# Designing a nanobody against a cupin domain

The target is a cupin domain from Actinomycetes: MNVVRFSPGARTAWHCHAVGQTLQVTEGFGLVQSRGGEVIVMRPGDTVHTPPGEWHWHGAAPDHFMTHLAMWEGPGEGGGPESEWGDHVTDEEYRTR

The starting nanobody, numbered sequentially rather than by an antibody scheme: QVQLQESGGGLVQAGGSLRLSCAASERSLSNYDSGWFRQGPGKEREFAAAIDSGGEIEYYADSVKGRFTISRDNDKNTVYLQMNSLKPDDTAVYYCAAGKGWGEYGYHSPSYVDYWGQGTQVTVSS

Co-folded model of the target and the binder:
Amino acid sequence: MNVVRFSPGARTAWHCHAVGQTLQVTEGFGLVQSRGGEVIVMRPGDTVHTPPGEWHWHGAAPDHFMTHLAMWEGPGEGGGPESEWGDHVTDEEYRTR
Amino acid sequence: QVQLQESGGGLVQAGGSLRLSCAASERSLSNYDSGWFRQGPGKEREFAAAIDSGGEIEYYADSVKGRFTISRDNDKNTVYLQMNSLKPDDTAVYYCAAGKGWGEYGYHSPSYVDYWGQGTQVTVSS
Repeated sequence: MNVVRFSPGARTAWHCHAVGQTLQVTEGFGLVQSRGGEVIVMRPGDTVHTPPGEWHWHGAAPDHFMTHLAMWEGPGEGGGPESEWGDHVTDEEYRTR
Repeated sequence: QVQLQESGGGLVQAGGSLRLSCAASERSLSNYDSGWFRQGPGKEREFAAAIDSGGEIEYYADSVKGRFTISRDNDKNTVYLQMNSLKPDDTAVYYCAAGKGWGEYGYHSPSYVDYWGQGTQVTVSS
């Protein structure tokens, strides 16, 4: 389990994981989008589960930082789950909610 | 080549604070993800904290959350680790690390590290 903090407007690239991942927002306001879906706002206390193989990105809202816990299925090794990385999330994609 | 040099280690009482610095030479860190690993007595080297090249995303092991803060100053070519509320279990050699393409989880793996510092000892007494 790791803690991740995003500065305002920061976000990951599109990616997916070999195992399920759960995010729990602890501070700020976040955004998440699965491929083919709409951008969803995450608030403190929200929990989001990303199934194995589901392409997504997440990050902070434009005017807010965001902190979340990251949890994944499997043994507690320090390396986290195996992941595949895709394209950067463009400003256009990020702003089109 | 990037050469990394840690400083700021030492002996501190439990509950105290230290600030580690990692200065890079010969090349800029501005295109590198950077972080800190630590190795305690009789343990494997483990991830402690990381920050992406832009300083936008910070990553922390659960064991240090709320107590450690990573930051970077690309103009000074330096990465910092502010360690507060130190515990005896934080006793370790702290290694600065730099690499590319760490993504969300690559920063956990030593195989994604391109450059290591030599380490600085932090000892926390009770």

Every structure and binding outcome here is computed, and none has been measured.

## 1. What do Glu56Asp, Tyr59Phe and His108Tyr do to the starting binder?

Result: Predicted binding is essentially unchanged, so the starting design remains the template.

In the binder's CDR2 loop, Asp56 keeps a backbone-to-backbone hydrogen bond with target Ser7 but drops a second bond to it. Phe59 rests against target Val4 as tyrosine does, suggesting that this contact needs no hydroxyl. In CDR3, Tyr108 trades histidine's hydrogen bonds to the backbone of target Gly78 and Gly80 for contact with Gly79 and Gly80.

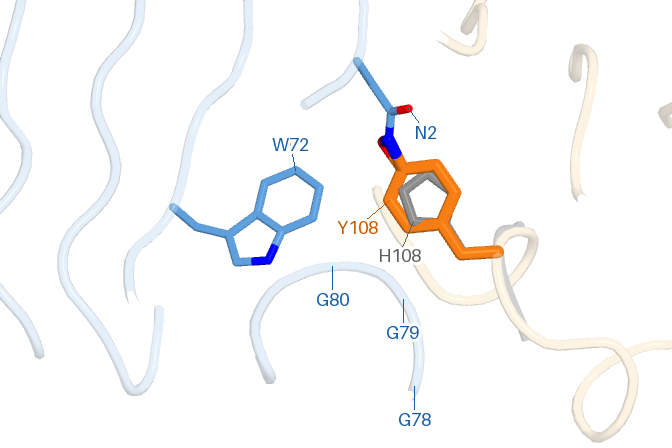
His108Tyr near target Gly78 to Gly80, with the old side chain gray, the new one orange and target residues blue. Throughout, dashed lines are the polar contacts of just the one model drawn; some don't hold up in repeat predictions, and the text doesn't count them.

## 2. How does the binder respond to Ile57Thr, Tyr59Asn and Tyr107Leu?

Result: The predicted loss is large.

The variant cannot be placed reliably on the target. In the template, Ile57 and Tyr59 lie against target Phe6 and Val4, while Tyr107 hydrogen-bonds to target Asn2. Smaller polar residues probably cover the two hydrophobic partners poorly, and leucine has no side-chain group for hydrogen bonding.

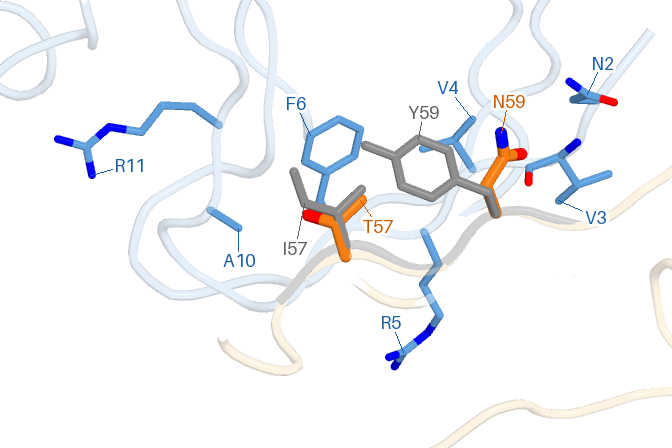
Ile57Thr and Tyr59Asn, superimposed near target Val4 and Phe6.

## 3. What happens with Glu56Gln, Ile57Leu and Glu58Gln?

Result: These conservative replacements bring a large predicted loss.

No dependable binding arrangement emerges. The template's residues 56 to 58 run alongside target Arg5 to Ser7, pairing backbone to backbone like strands in a sheet. Leucine favors strands less than isoleucine, and the glutamines remove negative charge near target Arg5, but neither explanation is tested alone.

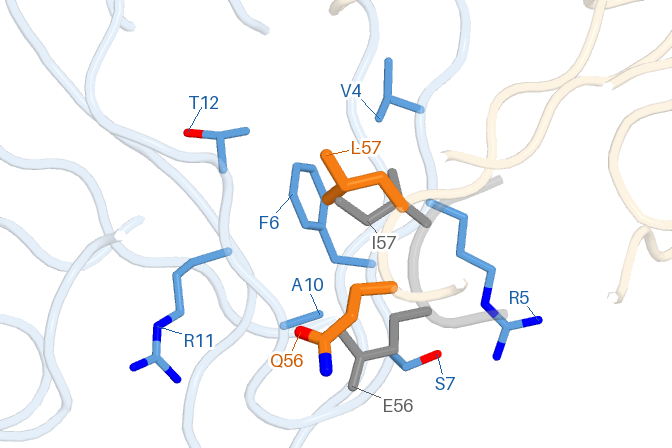
Ile57Leu and Glu56Gln beside target Phe6 and Ser7.

## 4. What comes of Trp102Glu and Gly103Pro?

Result: The pair gives a predicted gain and becomes the template.

Previously, binder Trp102 has no lasting contact and Gly103 only grazes target Trp85. Now both positions press against that tryptophan, and Glu102 hydrogen-bonds to it. Proline offers a nonpolar ring and may stiffen CDR3, which could help offset the loss of binder Tyr107's bond to target Asn2.

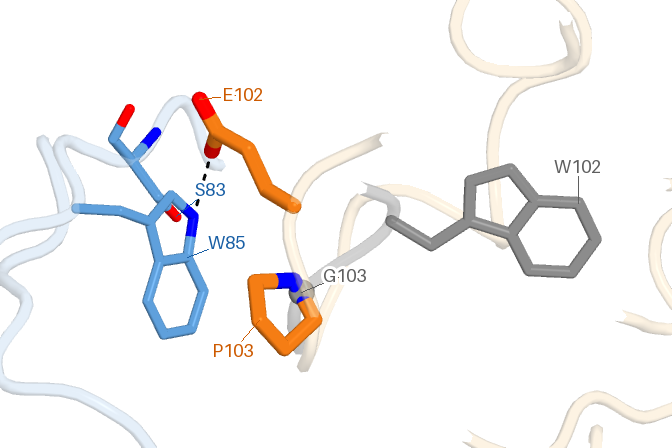
Trp102Glu and Gly103Pro next to target Ser83 and Trp85.

## 5. How do Glu56His and Ile57Met fare?

Result: The variant shows a large predicted loss.

His56 preserves the contacts with target Ser7 and Ala10. Met57 still meets target Phe6 and also reaches Thr12. These contacts do not explain the decline, though flexible methionine may support the strand pairing less well than branched isoleucine.

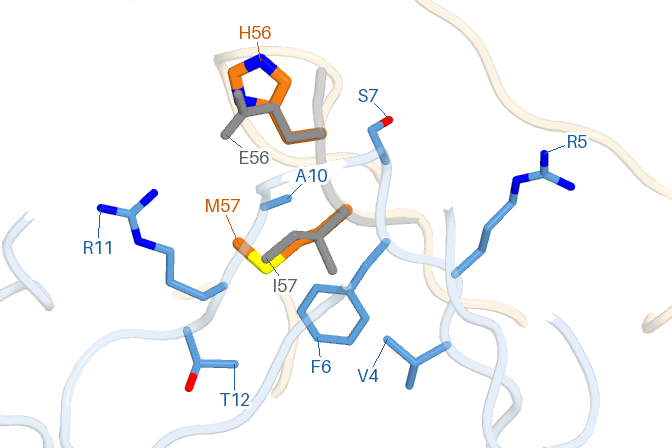
Glu56His and Ile57Met near target Phe6, Ser7 and Thr12.

## 6. What follows from Glu104Lys and His108Phe?

Result: A large loss is predicted.

The modelled complex becomes too uncertain to interpret. In the template, Glu104 hydrogen-bonds to target Gln21 and His58, and binder His108 bonds to target Asn2. Lysine reverses the charge and phenylalanine removes a polar ring, so both sets of bonds are plausibly disrupted.

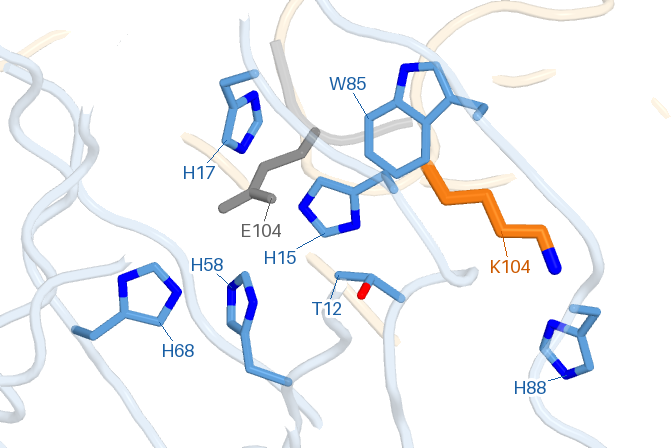
Glu104Lys, superimposed near target His15, His58 and Trp85.

## 7. What is the effect of Glu56Gly, Glu102Trp and Ser109Pro?

Result: Together they produce a large predicted loss.

Gly56 keeps the backbone pairing with target Ser7 but leaves Ala10. Restoring Trp102 forfeits that position's hold on target Trp85, and Pro109 merely brushes target Gly78. New contacts elsewhere in CDR3 apparently fail to compensate, while binder Glu104 loses its bond to target Gln21.

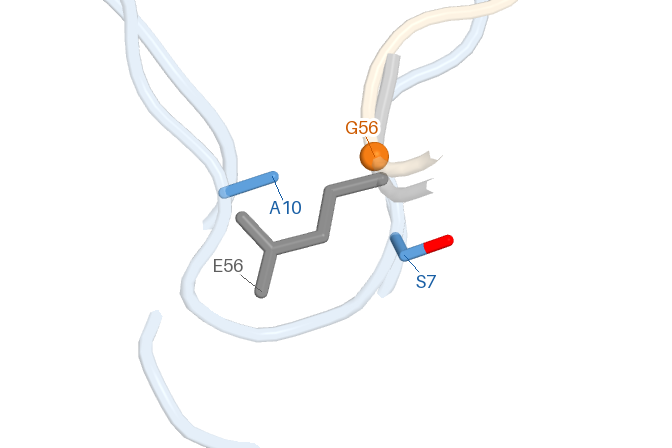
Glu56Gly beside target Ser7 and Ala10.

## 8. Where do Glu56Thr, Ile57Val and Tyr59Phe lead?

Result: They lead to a predicted loss.

Thr56 retains the bonds to target Ser7 and leans on it instead of Ala10. Val57 and Phe59 keep their target partners, Phe6 and Val4. With so much preserved, the cause is unclear, although valine offers less hydrophobic surface than isoleucine.

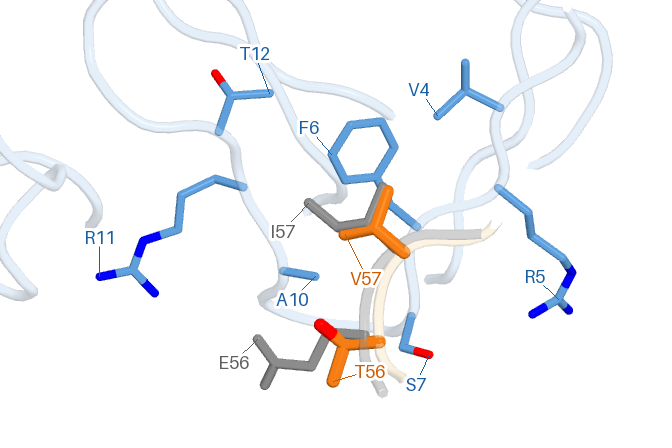
Glu56Thr and Ile57Val alongside target Phe6, Ser7 and Ala10.

## 9. What do Glu58Lys and Tyr105Phe change?

Result: The predicted loss in binding is large.

No trustworthy pose is found. Binder Glu58 lies against target Arg5 in the template, so lysine could introduce repulsion there. Phe105 removes only the hydroxyl from a ring that contacts target His17 and Trp72, and its share of the effect is unknown.

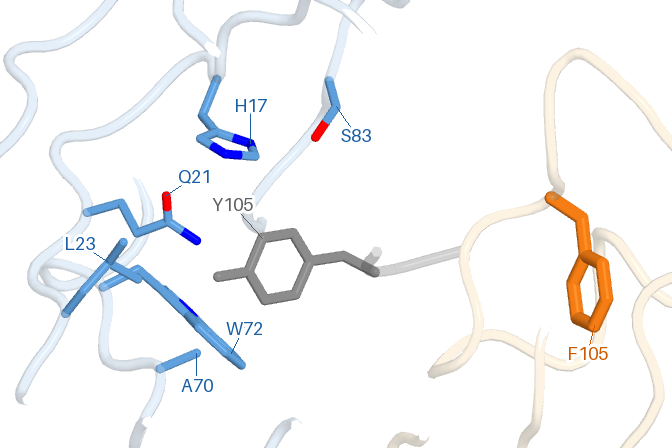
Tyr105Phe, superimposed near target His17, Gln21 and Trp72.

## 10. How does the template take Glu58Leu, Glu104Tyr and His108Asn?

Result: The combination yields a predicted loss.

Leu58 maintains the backbone pairing with target Arg5, and Asn108 still bonds to target Asn2. Tyr104 stays against target Trp85 but lacks glutamate's bonds to target Gln21 and His58. Those missing bonds are a plausible cause, as is the loss of an acid beside target Arg5.

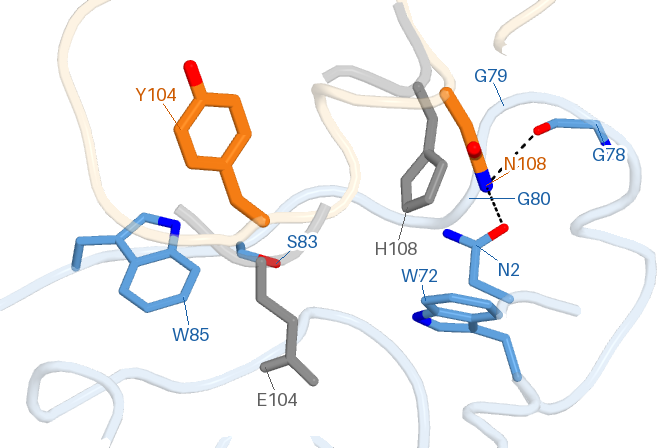
Glu104Tyr and His108Asn near target Asn2, Gly79 and Trp85.

## 11. What happens with Glu56Lys, Tyr105Asn and His108Leu?

Result: This variant earns a predicted gain and takes over as the template.

The binder shifts on the target. Lys56 keeps the bonds to target Ser7, while the smaller Asn105 leaves target His17 and Trp72 for Trp85. Leu108 gives up target Asn2 and only skims Gly78 and Gly79.

Binder Glu102 and Glu104 loosen their contacts, but framework residues Phe37 and Phe47 now meet the target's glycine-rich loop, where the absence of side chains lets aromatic rings approach closely. The benefit may come from this new seating as a whole.

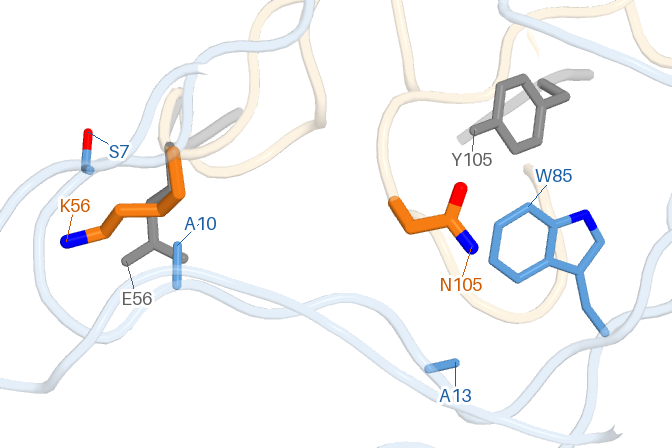
Tyr105Asn and Glu56Lys near target Trp85 and Ser7, with the earlier binder superimposed.

## 12. What do Glu102Tyr and Glu104Pro bring?

Result: They bring a large predicted loss.

Both glutamates touch the target only lightly in the template. Tyr102 adds contact with target Ala13 and Trp85, while Pro104 grazes Ser83 and Trp85. However, the pose moves, and binder Phe37 and Phe47 lose the glycine-rich loop. A local improvement seems to cost the broader fit.

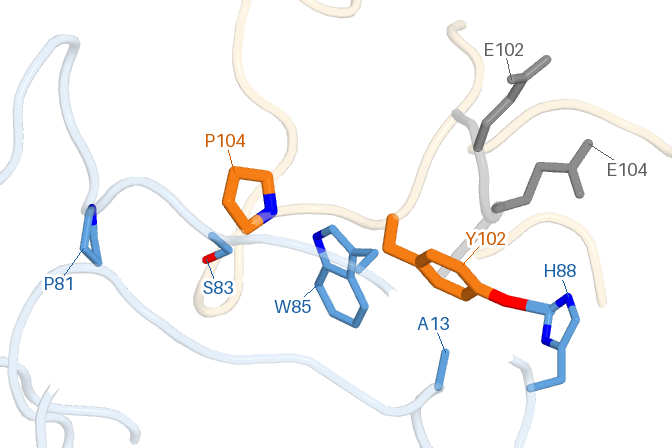
Glu102Tyr and Glu104Pro near target Ala13 and Trp85, with the earlier binder superimposed.

## 13. How do Tyr107Arg, Ser109Val and Ser111Trp perform?

Result: The outcome is a large predicted loss.

The variant has no convincing placement. The template's Tyr107 lies across target Gly79, Gly80, Pro81, Ser83 and Trp85, hydrogen-bonding to Ser83 and the loop backbone. Both binder serines bond to target Glu77. Arginine probably cannot reproduce the ring's fit, and the other replacements remove the serine hydroxyls.

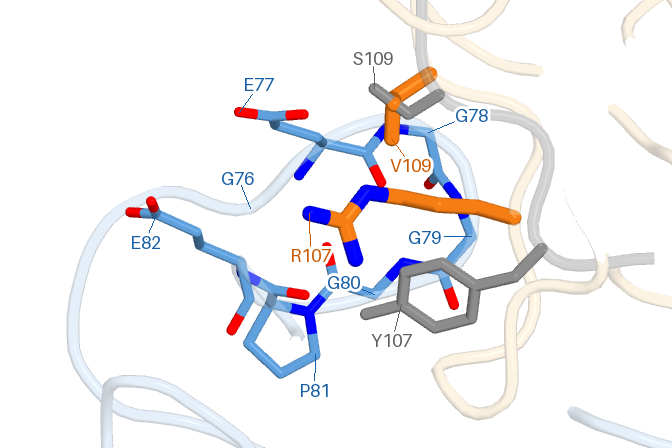
Tyr107Arg and Ser109Val, superimposed along target Glu77 to Pro81.

## 14. What results from Leu108Pro and Ser109Ala?

Result: The prediction is a loss.

Neither new residue holds a steady contact, and the bond from position 109 to target Glu77 disappears. Binder Tyr59, Pro103 and Tyr107 also slip from target Gly79, His88 and Trp85, respectively. The missing hydroxyl or proline's backbone constraint may unsettle CDR3.

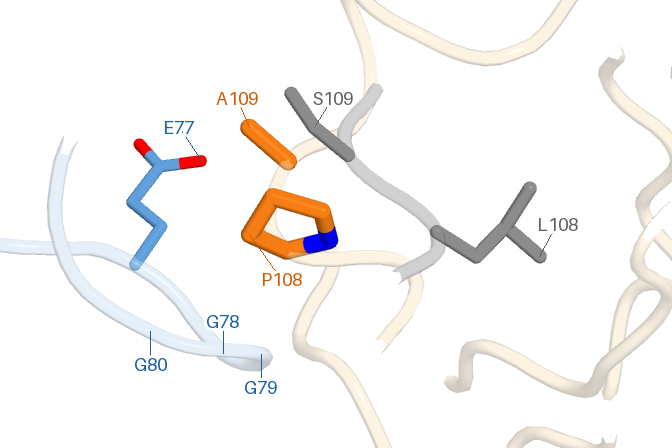
Leu108Pro and Ser109Ala near target Glu77 to Gly80, with the earlier binder superimposed.

## 15. What effect do Ser109Leu and Ser111Trp have?

Result: The two cause a large predicted loss.

Even with binder Tyr107 intact, no reliable pose appears. Two small hydrogen-bond donors facing target Glu77 become bulky, largely nonpolar groups, which likely crowd the carboxylate and leave it poorly partnered.

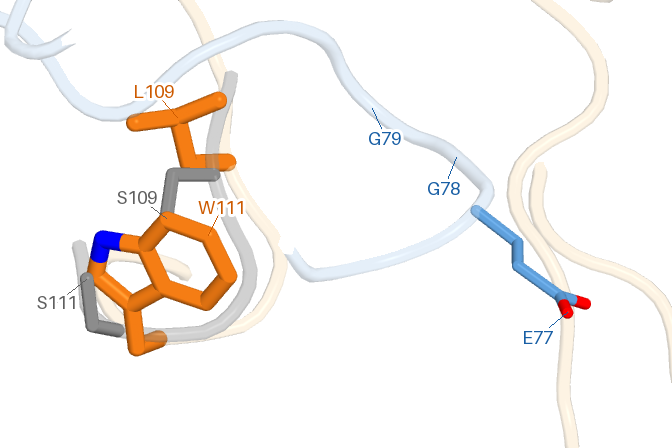
Ser111Trp and Ser109Leu beside target Glu77 to Gly79.

## 16. How about Leu108Phe and Ser109Thr?

Result: This pair gives a predicted loss.

Both residues make only glancing contact with target Gly79. Threonine has a hydroxyl yet does not keep serine's bond to target Glu77. Binder Phe37 and Phe47 also lose target Gly78, suggesting that added bulk disturbs the fit against this loop.

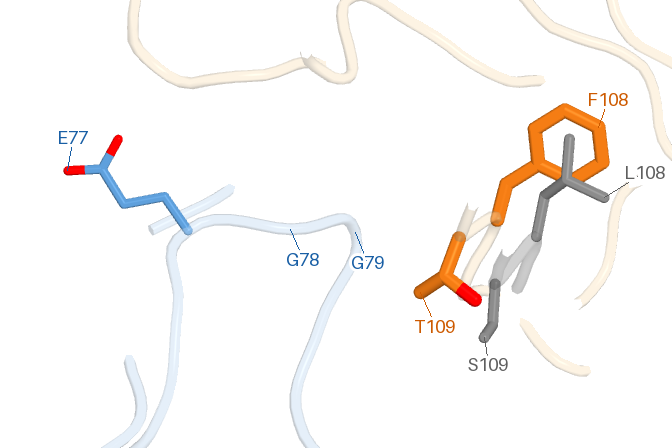
Leu108Phe and Ser109Thr near target Glu77 to Gly79.

## 17. What do Ile57Glu and Asn105Phe do?

Result: A large predicted loss follows.

The binder's position becomes uncertain. Glu57 puts a charge where isoleucine meets target Phe6. Phe105 restores a large ring where asparagine sits against target Trp85, possibly conflicting with the shifted pose.

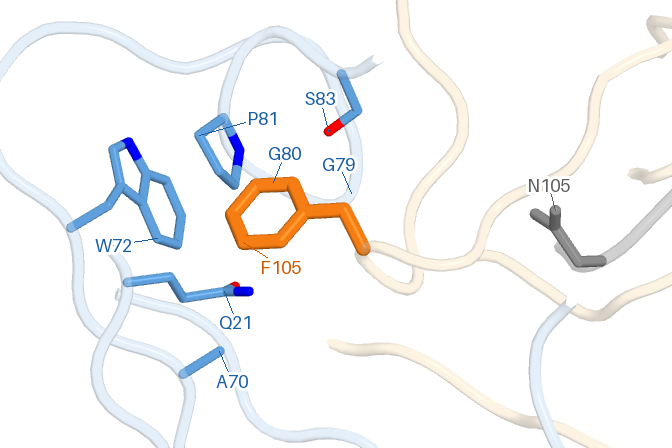
Asn105Phe, superimposed near target Gln21, Trp72 and Ser83.

## What this target wants from a binder

The best design is variant 11, carrying Glu56Lys, Trp102Glu, Gly103Pro, Tyr105Asn and His108Leu. Its predicted gain over the start is large, and its modelled interface is moderately confident.

Its sequence: QVQLQESGGGLVQAGGSLRLSCAASERSLSNYDSGWFRQGPGKEREFAAAIDSGGKIEYYADSVKGRFTISRDNDKNTVYLQMNSLKPDDTAVYYCAAGKGEPENGYLSPSYVDYWGQGTQVTVSS

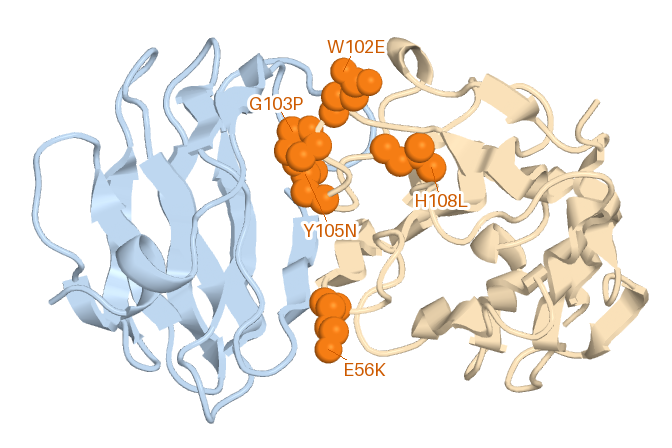
The final complex, with the target pale blue, the binder pale orange and changed side chains as orange spheres.

Because replacements always come in groups, individual preferences remain inferences. The predictions favor backbone pairing between binder residues 56, 58, 60 and 62 and the target's N-terminal stretch, supported by Ile57 against target Phe6 and an aromatic residue at 59 against Val4. They also favor keeping binder Glu58 beside target Arg5.

In CDR3, the favored arrangement sets Pro103 and a compact Asn105 against target Trp85, with Tyr107 spanning that residue and the glycine-rich loop. Framework Phe37 and Phe47 meet the same loop, while binder Ser109 and Ser111 offer small hydroxyl side chains to target Glu77.

The predictions argue against replacing binder Ile57 or Tyr107, adding bulk at 109 and 111, or placing aromatics at 102. Above all, they disfavor gaining a local contact at the expense of the binder's overall seating.